# Antibody recognition of a Cro/Cl family regulator

The target was a Cro/Cl family transcriptional regulator from Neisseriales.

Target sequence: MKKQFVLSYFGGPSRTARAIGIKPPSVHGWPDDIPDSAVGRIVRLRPDAWAAWVGLQCQADEGNPSLQPGNPAGR

Starting antibody Fv, with VH and VL each numbered sequentially: VH: EVQLLESGGGLVQPGGSLRLSCAASGFTFSRYAMSWVRQAPGKGLEWVSAISSSGDSTYYADSVKGRFTISRDNSKNTLYLQMNSLRAEDTAVYYCVKGLFRFSGSPFSPSVSWGRGTTVTVSS VL: QSVLTQPPSVSEAPGQRVTIACSGSSSNIGSYAVSWYQQLPGKAPTLLIYYNDRRASGVSDRFSGSKSGTSASLAISGLQSEDEADYYCAANDDSTDGTVFGGGTKVTVL

Folding the sequences together gives this model.
Amino acid sequence: MKKQFVLSYFGGPSRTARAIGIKPPSVHGWPDDIPDSAVGRIVRLRPDAWAAWVGLQCQADEGNPSLQPGNPAGR
Amino acid sequence: EVQLLESGGGLVQPGGSLRLSCAASGFTFSRYAMSWVRQAPGKGLEWVSAISSSGDSTYYADSVKGRFTISRDNSKNTLYLQMNSLRAEDTAVYYCVKGLFRFSGSPFSPSVSWGRGTTVTVSS
Amino acid sequence: QSVLTQPPSVSEAPGQRVTIACSGSSSNIGSYAVSWYQQLPGKAPTLLIYYNDRRASGVSDRFSGSKSGTSASLAISGLQSEDEADYYCAANDDSTDGTVFGGGTKVTVL
């Protein structure tokens, strides 16, 4: 799950921290792929954000033919 | 079909007031953040204001803070912009925009839609 | 001055490729996804690209977006007369706590 997606979804570091119950410096320090613990908090506390992330990955496959190798399950 | 129909524009003198409305249909209005974006004649797009899906959070460009108030009525599927203390530089087409600004409860950006705009002219 | 910088105009012959740069900072493009809007003459803007490189529904595959660091780019291949429009990049921005736009790029088909 990309930091850019999470920040865009929640509207910045402070709002992200508030949404998943962590401190803003922790969000600022995230790598480009967020820690597994942060993904786990999102899935548990904000399943809407997880659903949006999954939907974005499916649209990437549908909206870009080079990212659509065969017929992935659930499509 | 998503439809956004702006109204309430017109000619007004400096220092005057206008209230813009945007009637929304074709989607669940209460699930989306809404924005106002303006475009002065021959100029680019300028973000003006945004409101969260519930209406609990509002945001303003510095150029309009203290003069403009964004609001919504989710029972009427309507977005509003109260514009007070109008100035010549507020002359623009004002667009109602679905989903431009993301907040808690809003779907991610593939759902951005623009209205046709309403014209505000501030002139003495 | 717009917070995101775009060239004011680009021109090319039909069938050619144009690119439109959009330059920002770590407080916007460096942290947030980029969207692109097309505004045909006399019309309202419409969503063209979201989340850096995703095409909106019904958008031709002649349009492509990319992002690197604090810059984004829109490319139009196989340029056609109906592509004559103004193009705007946008992203969230930490300093304004809102959305910022580029100044717009007018595409002219020669």

Nothing was measured in the laboratory; all structures and effects on binding were a model's predictions.

## The VL loops and their VH neighbours

The first design combined VH P110D + VL Y32A. VH Pro110 had grazed target Gln59, while VL Tyr32 had rested against target Leu7, Ser8 and Gly12. Predicted affinity was essentially unchanged, and the starting Fv remained the current lead. Asp110 found no lasting partner, and Ala32 only brushed target Ser8. The Fv shifted, losing the contacts of VH Tyr59 with target Arg15 and a backbone hydrogen bond between VL Ala33 and target Ser8. The contacts did not explain why these losses cost so little.

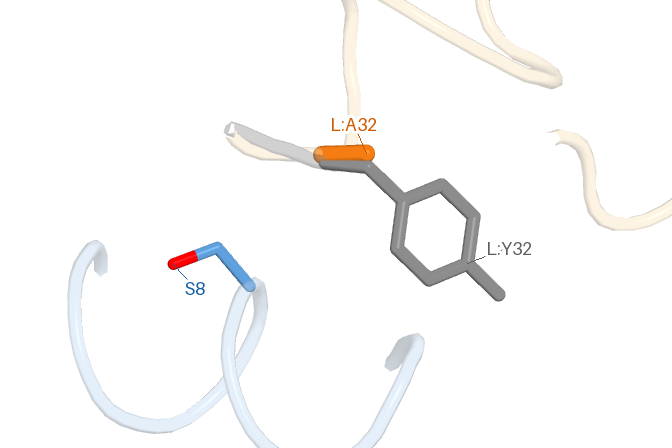
VL Y32A near target Ser8, with the old binder laid onto the new pose; the old side chain is gray, the new one orange and target residues blue. Throughout, dashed lines are the polar contacts of just the one model drawn; the text counts only contacts that most of the models share.

In VL A33H + R54M, the alanine being replaced had lain against target Gln4, with its backbone bonded to Ser8, and the arginine had leaned on target Ala60. This design underperformed in silico. The model could not place it reliably on the target. Histidine may have crowded a site suited to a methyl group, but neither replacement was isolated here.

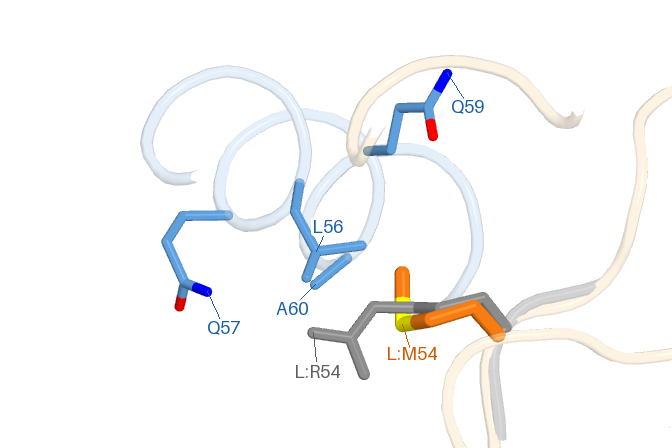
VL R54M overlaid on the earlier pose, with target Leu56, Gln57, Gln59 and Ala60.

VH F108Y + VL Y32R altered two aromatic residues: Phe108, which had covered target Phe5, Ser8, Tyr9 and Leu56, and Tyr32, beside target Leu7, Ser8 and Gly12. By the model, the design was less likely to bind. No dependable arrangement emerged. Burying a hydroxyl or a charge costs energy unless a partner replaces the lost water, and either might have been unwelcome on this uncharged patch.

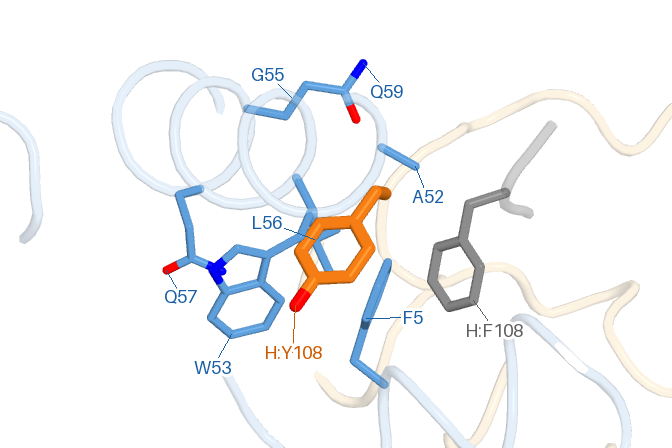
VH F108Y overlaid on the earlier pose, with target residues including Phe5, Ala52, Trp53 and Leu56.

VL R54Q changed only the arginine that had met target Ala60. Predicted affinity decreased. The position of the Fv became uncertain, leaving no new contacts to interpret. Glutamine is polar but shorter and neutral, so this single replacement suggested that arginine's reach or charge mattered.

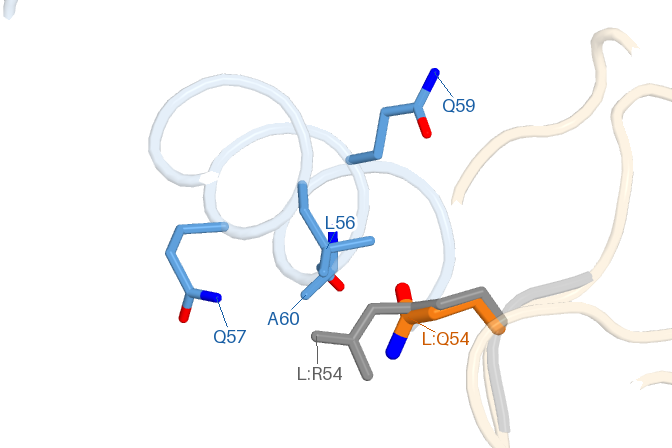
VL R54Q superimposed on the earlier pose, near target Leu56, Gln57, Gln59 and Ala60.

VH F108Y + VL R54E added a hydroxyl to the ring over target Phe5, Ser8, Tyr9 and Leu56, and reversed the charge beside target Ala60. The pair underperformed the current lead in silico and gave no trustworthy complex. Losing Arg54 might have sufficed, judging by the glutamine design, so the cost of Tyr108 itself stayed unknown.

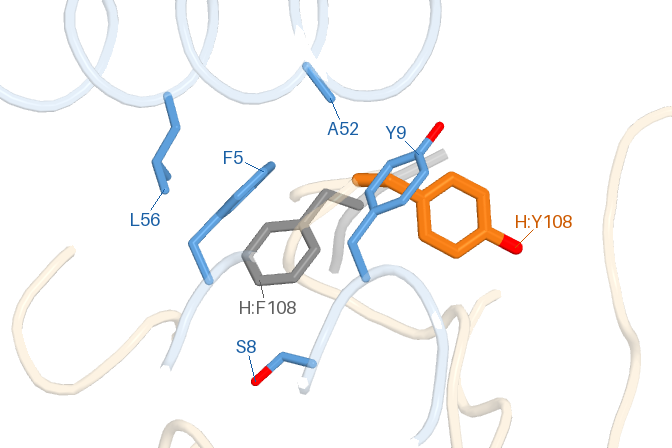
VH F108Y superimposed on the earlier pose, with target Phe5, Ser8, Tyr9, Ala52 and Leu56.

In VH Y59K + S106V, Tyr59 had both hydrogen-bonded to target Arg15 and lain against it, while Ser106 had skimmed target Tyr9. The model judged the design about as likely to bind as the current lead, and it was not retained. Val106 still skimmed Tyr9, and Lys59 put a positive charge close to Arg15. Tolerance of that pairing suggested that the tyrosine's contact contributed little.

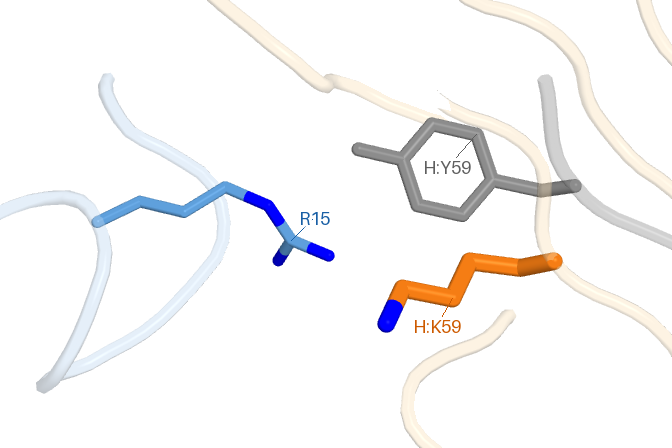
VH Y59K beside target Arg15.

VL A33H + Y50G enlarged the alanine next to target Gln4 and Ser8 and removed a framework side chain that had hydrogen-bonded to target Gln59. Predicted affinity fell, and the modelled complex was too uncertain to read. Both designs containing His33 had now lost ground, consistent with crowding, although a gap left by Tyr50 could equally have explained this result.

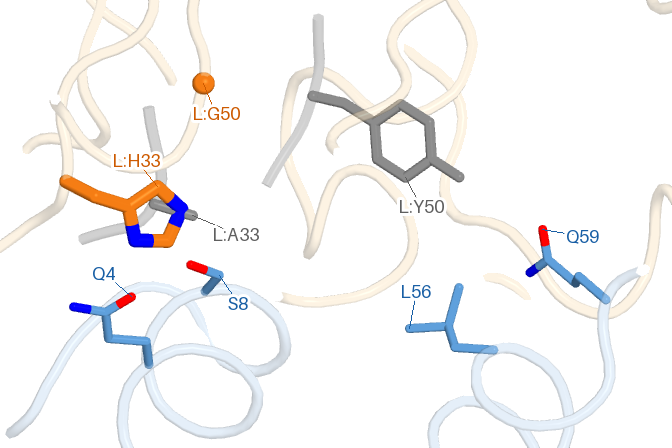
VL A33H + Y50G with target Gln4, Ser8, Leu56 and Gln59.

## The third loops and the VL flank

VH F101W enlarged a CDR-H3 ring that had made no persistent contact with the target. In silico, the design performed on a par with the current lead and was set aside. The Fv moved, but Trp101 also lacked a steady partner, so its extra surface apparently went unused in this setting.

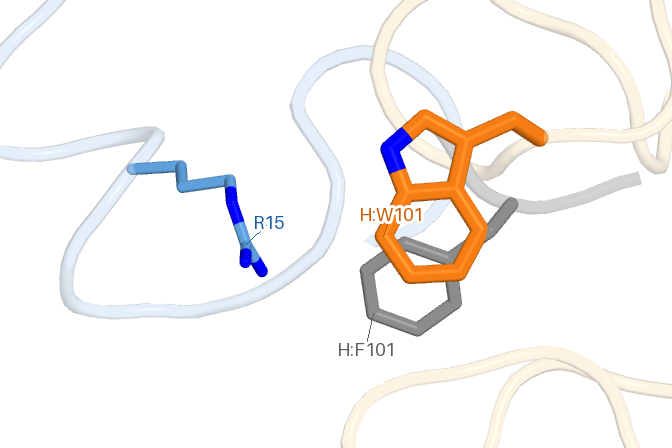
VH F101W, drawn with target Arg15.

VH S104N + VL N92F replaced two marginal residues, Ser104 at the edge of target Arg46 and Asn92 at the edge of target Ser8. Predicted affinity increased, and the design became the current lead. Asn104 lightly touched target Tyr9 and Asp48, while Phe92 settled against target Gly11. Glycine leaves its backbone accessible to a flat ring, which made this a plausible source of the gain, though the replacements were not separated.

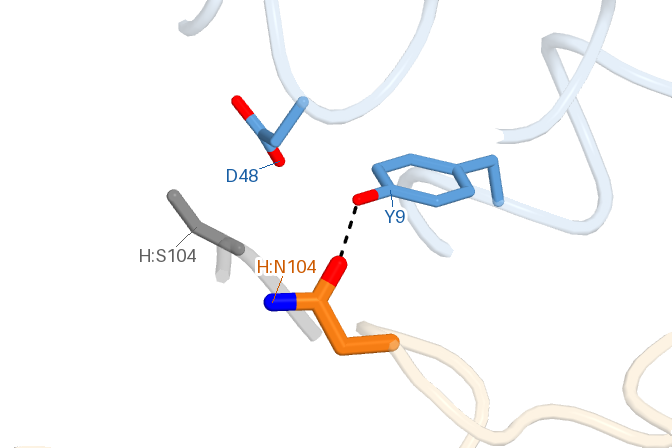
VH S104N near target Tyr9 and Asp48, with the old binder laid onto the new pose.

VL F92W then enlarged the ring lying on target Gly11. By the model, this made the Fv less likely to bind. Trp92 made only glancing contact with target Gly11 and Arg15. The bulkier indole probably could not sit as closely as the phenyl ring, and Phe92 was kept.

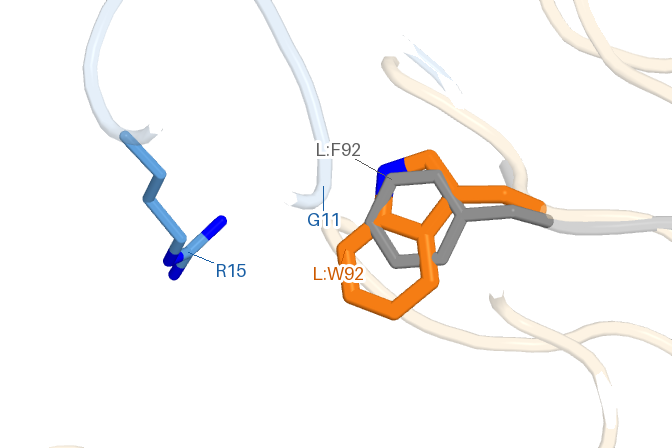
VL F92W with target Gly11 and Arg15.

The next design was VL R54W + S57N. In the current lead, Arg54 lay against target Leu56 and hydrogen-bonded to the backbone of Leu56 and Gln59; Ser57 had no regular partner. Predicted affinity decreased sharply, and the model settled on no clear placement. Tryptophan cannot reproduce arginine's flexible array of hydrogen-bond donors, an explanation that would also fit methionine, glutamine and glutamate here, although Asn57 may have contributed.

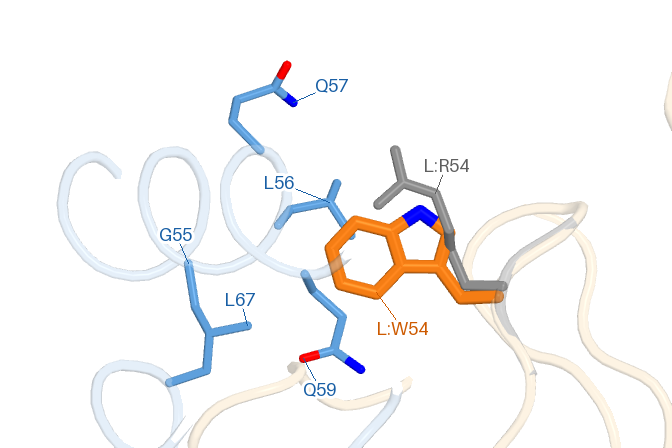
VL R54W overlaid on the earlier pose, with target Gly55, Leu56, Gln57, Gln59 and Leu67.

VH R102K + VL Y51L changed an arginine that had rested on target Gly11, near the like charge of Arg15, and a tyrosine that had covered target Phe5 and Leu56. The design underperformed by a wide margin in silico. Its contacts could not be assigned with confidence. Lysine preserved the charge and leucine offered nonpolar surface, suggesting that shape or hydrogen bonding mattered at one or both sites.

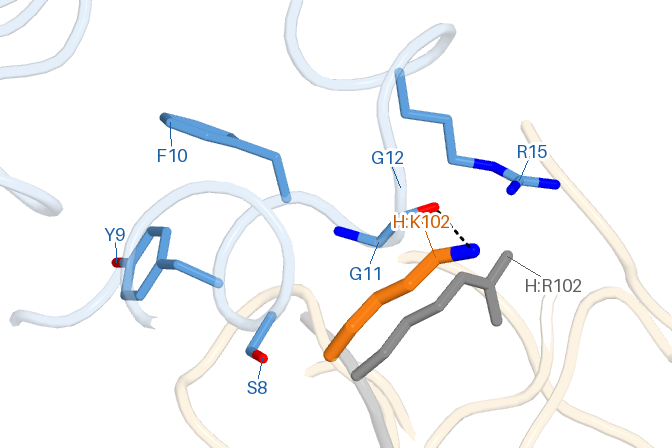
VH R102K with target Ser8 through Gly12 and Arg15.

## CDR-H3 and the surface around target Tyr9

VH A33L + F101W changed two residues that both lacked stable contact with the target. It outperformed the current lead in silico, and both replacements were carried forward. Leu33 still had no steady partner, while Trp101 brushed target Ser8, Phe10 and Gly11. As the Fv shifted, VH Phe103 came against target Tyr9, and VH Phe108 left Phe5 and Tyr9. Since F101W alone had been neutral earlier, the gain may have depended on Leu33 or on the replacements acquired in between.

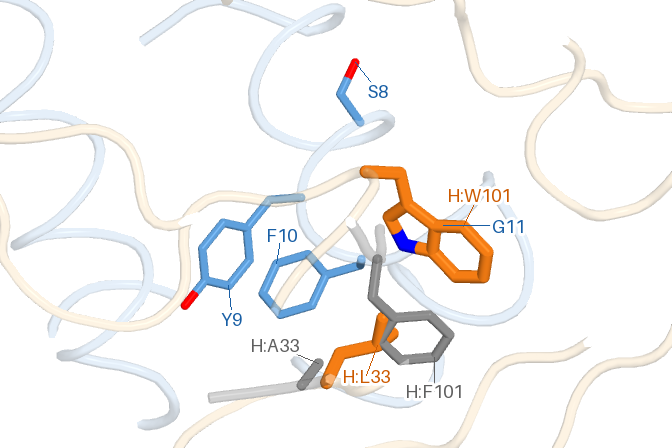
VH A33L + F101W with target Ser8, Tyr9, Phe10 and Gly11.

VH S111F put a large ring in place of a serine that had no sustained target contact. The model rated this design more likely to bind, making it the current lead. Phe111 did not engage the target either, but the complex rearranged. VH Trp101 now lay against target Phe5 and Tyr9, and VH Arg102 gained a backbone hydrogen bond with Tyr9. Meanwhile VH Tyr59 released target Arg15, and VH Asn104 lost a hydrogen bond to target Tyr9. The benefit appeared indirect, perhaps a reshaping of CDR-H3 that brought the tryptophan to the target's aromatic residues.

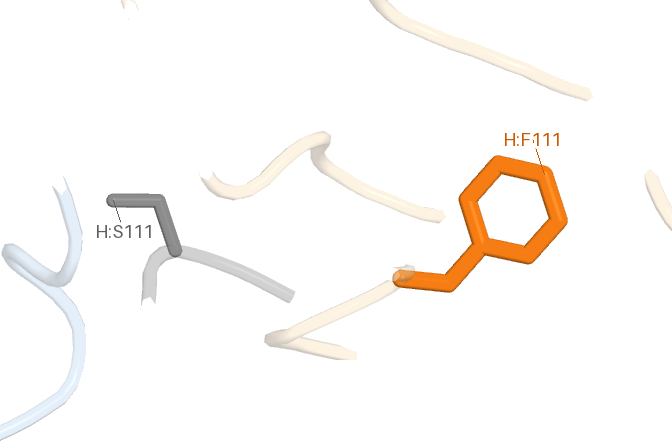
VH S111F, with the old binder laid onto the new pose and no target residue near enough to draw.

VH L33A + Y59T restored alanine where leucine had found no steady partner, and shortened a tyrosine that by then only grazed target Arg15. Predicted affinity rose, and this design took over as the current lead. Ala33 remained unengaged and Thr59 still grazed Arg15, but the Fv moved again. VH Trp101 reached target Leu56, and VH Phe108 traded target Ser8 for Phe10 and Gly11. The bond between VH Arg102 and target Tyr9 disappeared, as did contact between VH Pro107 and target Arg15. One or both smaller side chains may have allowed CDR-H3 to seat better; Leu33 was evidently dispensable in this setting.

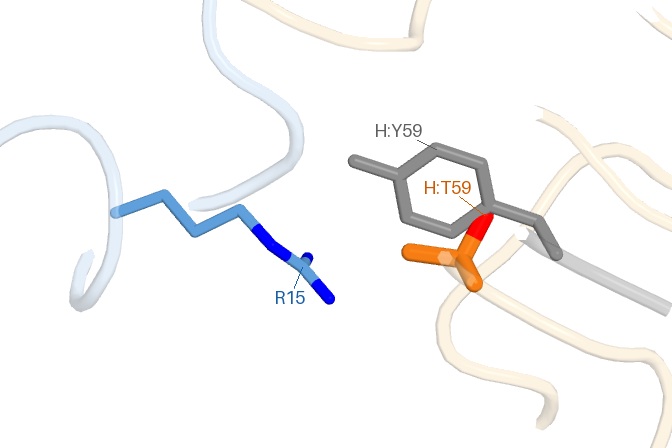
VH Y59T beside target Arg15.

VH W101L + VL F92N exchanged the tryptophan spanning target Phe5, Tyr9, Ala52 and Leu56, and returned the residue on target Gly11 to asparagine. By the model, the design was far less likely to bind. Leu101 held only Tyr9, and Asn92 merely skimmed Ser8 and Gly11. Lost aromatic packing was the likely cause, though the share of each ring could not be determined.

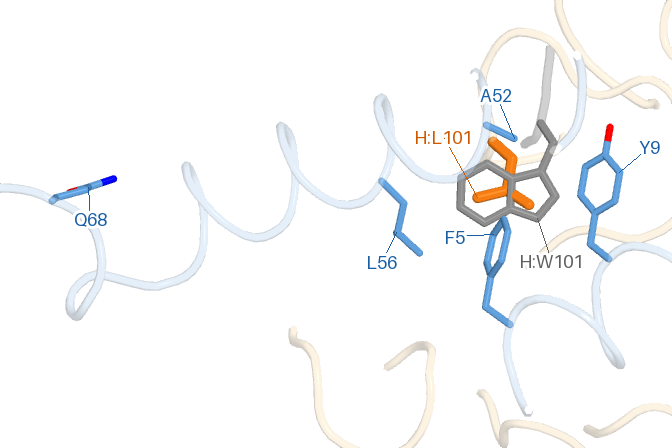
VH W101L with target Phe5, Tyr9, Ala52, Leu56 and Gln68.

In VH G105R + VL Y50W, Gly105 had lightly touched target Arg46 and Asp48, and Tyr50 had rested on target Leu56. Predicted affinity held about level, and the current lead was kept. Arg105 lay along target Arg46 and Asp48, hydrogen-bonded to the backbone of Leu45 and formed a backbone hydrogen bond with Asp48. Trp50 covered target Leu56 and Gln59, and VH Asn104 and Ser106 gained contacts with target Tyr9. However, Arg105 sat near the positive charge of Arg46, and VH Trp101 lost target Leu56. These costs may have cancelled the added contacts.

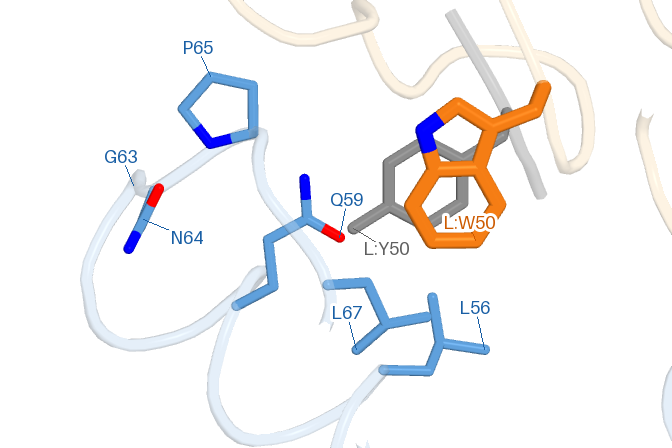
VL Y50W with target residues including Leu56, Gln59, Pro65 and Leu67.

## The interface as a whole

The best design carried VH Y59T + F101W + S104N + S111F and VL N92F. It far outperformed the starting Fv in silico, and its interface was modelled with confidence.

Its sequence: VH: EVQLLESGGGLVQPGGSLRLSCAASGFTFSRYAMSWVRQAPGKGLEWVSAISSSGDSTTYADSVKGRFTISRDNSKNTLYLQMNSLRAEDTAVYYCVKGLWRFNGSPFSPFVSWGRGTTVTVSS VL: QSVLTQPPSVSEAPGQRVTIACSGSSSNIGSYAVSWYQQLPGKAPTLLIYYNDRRASGVSDRFSGSKSGTSASLAISGLQSEDEADYYCAAFDDSTDGTVFGGGTKVTVL

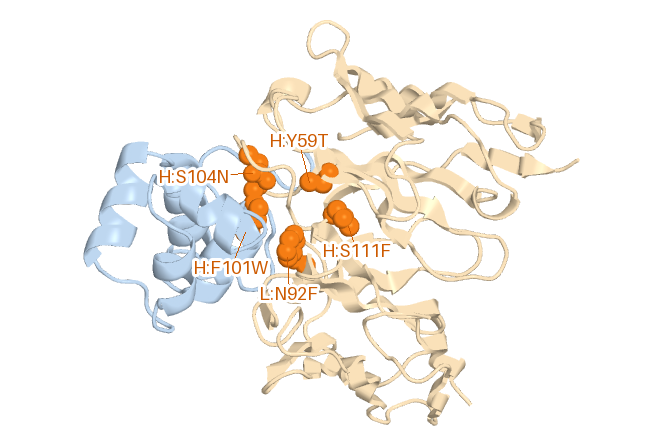
The whole final complex, with the target pale blue, the binder pale orange and side chains that differ from the start as orange spheres.

The predictions favored aromatic side chains over two neighbouring parts of the target. On the hydrophobic patch of target Phe5, Tyr9, Ala52 and Leu56, VH Trp101 provided broad coverage, joined by VL Tyr51 and Tyr50. Along the stretch from target Leu7 to Gly12 lay VL Tyr32, VH Phe108 and VL Phe92, the last preferred to tryptophan. VH Phe111 seemed to help without steady contact of its own.

Polar contacts bordered these rings. VL Arg54 hydrogen-bonded to the backbone of target Leu56, and every design that replaced it lost predicted affinity. The small VL Ala33 made a backbone hydrogen bond with target Ser8, and VH Ser106 bonded to the backbone of target Tyr9. VL Asn52 hydrogen-bonded to target Gln4 and VL Asp97 formed a salt bridge with target Arg15, though neither was varied. VH position 59 did not need a ring.

The predictions argued against giving up VL Arg54 or enlarging VL Phe92. Less certainly, because the evidence came from paired replacements, they disfavored histidine at VL 33, tyrosine at VH 108, and leucine at VL 51 or VH 101. Overall, they favored well-fitted rings and an intact VL Arg54 over simply adding contacts.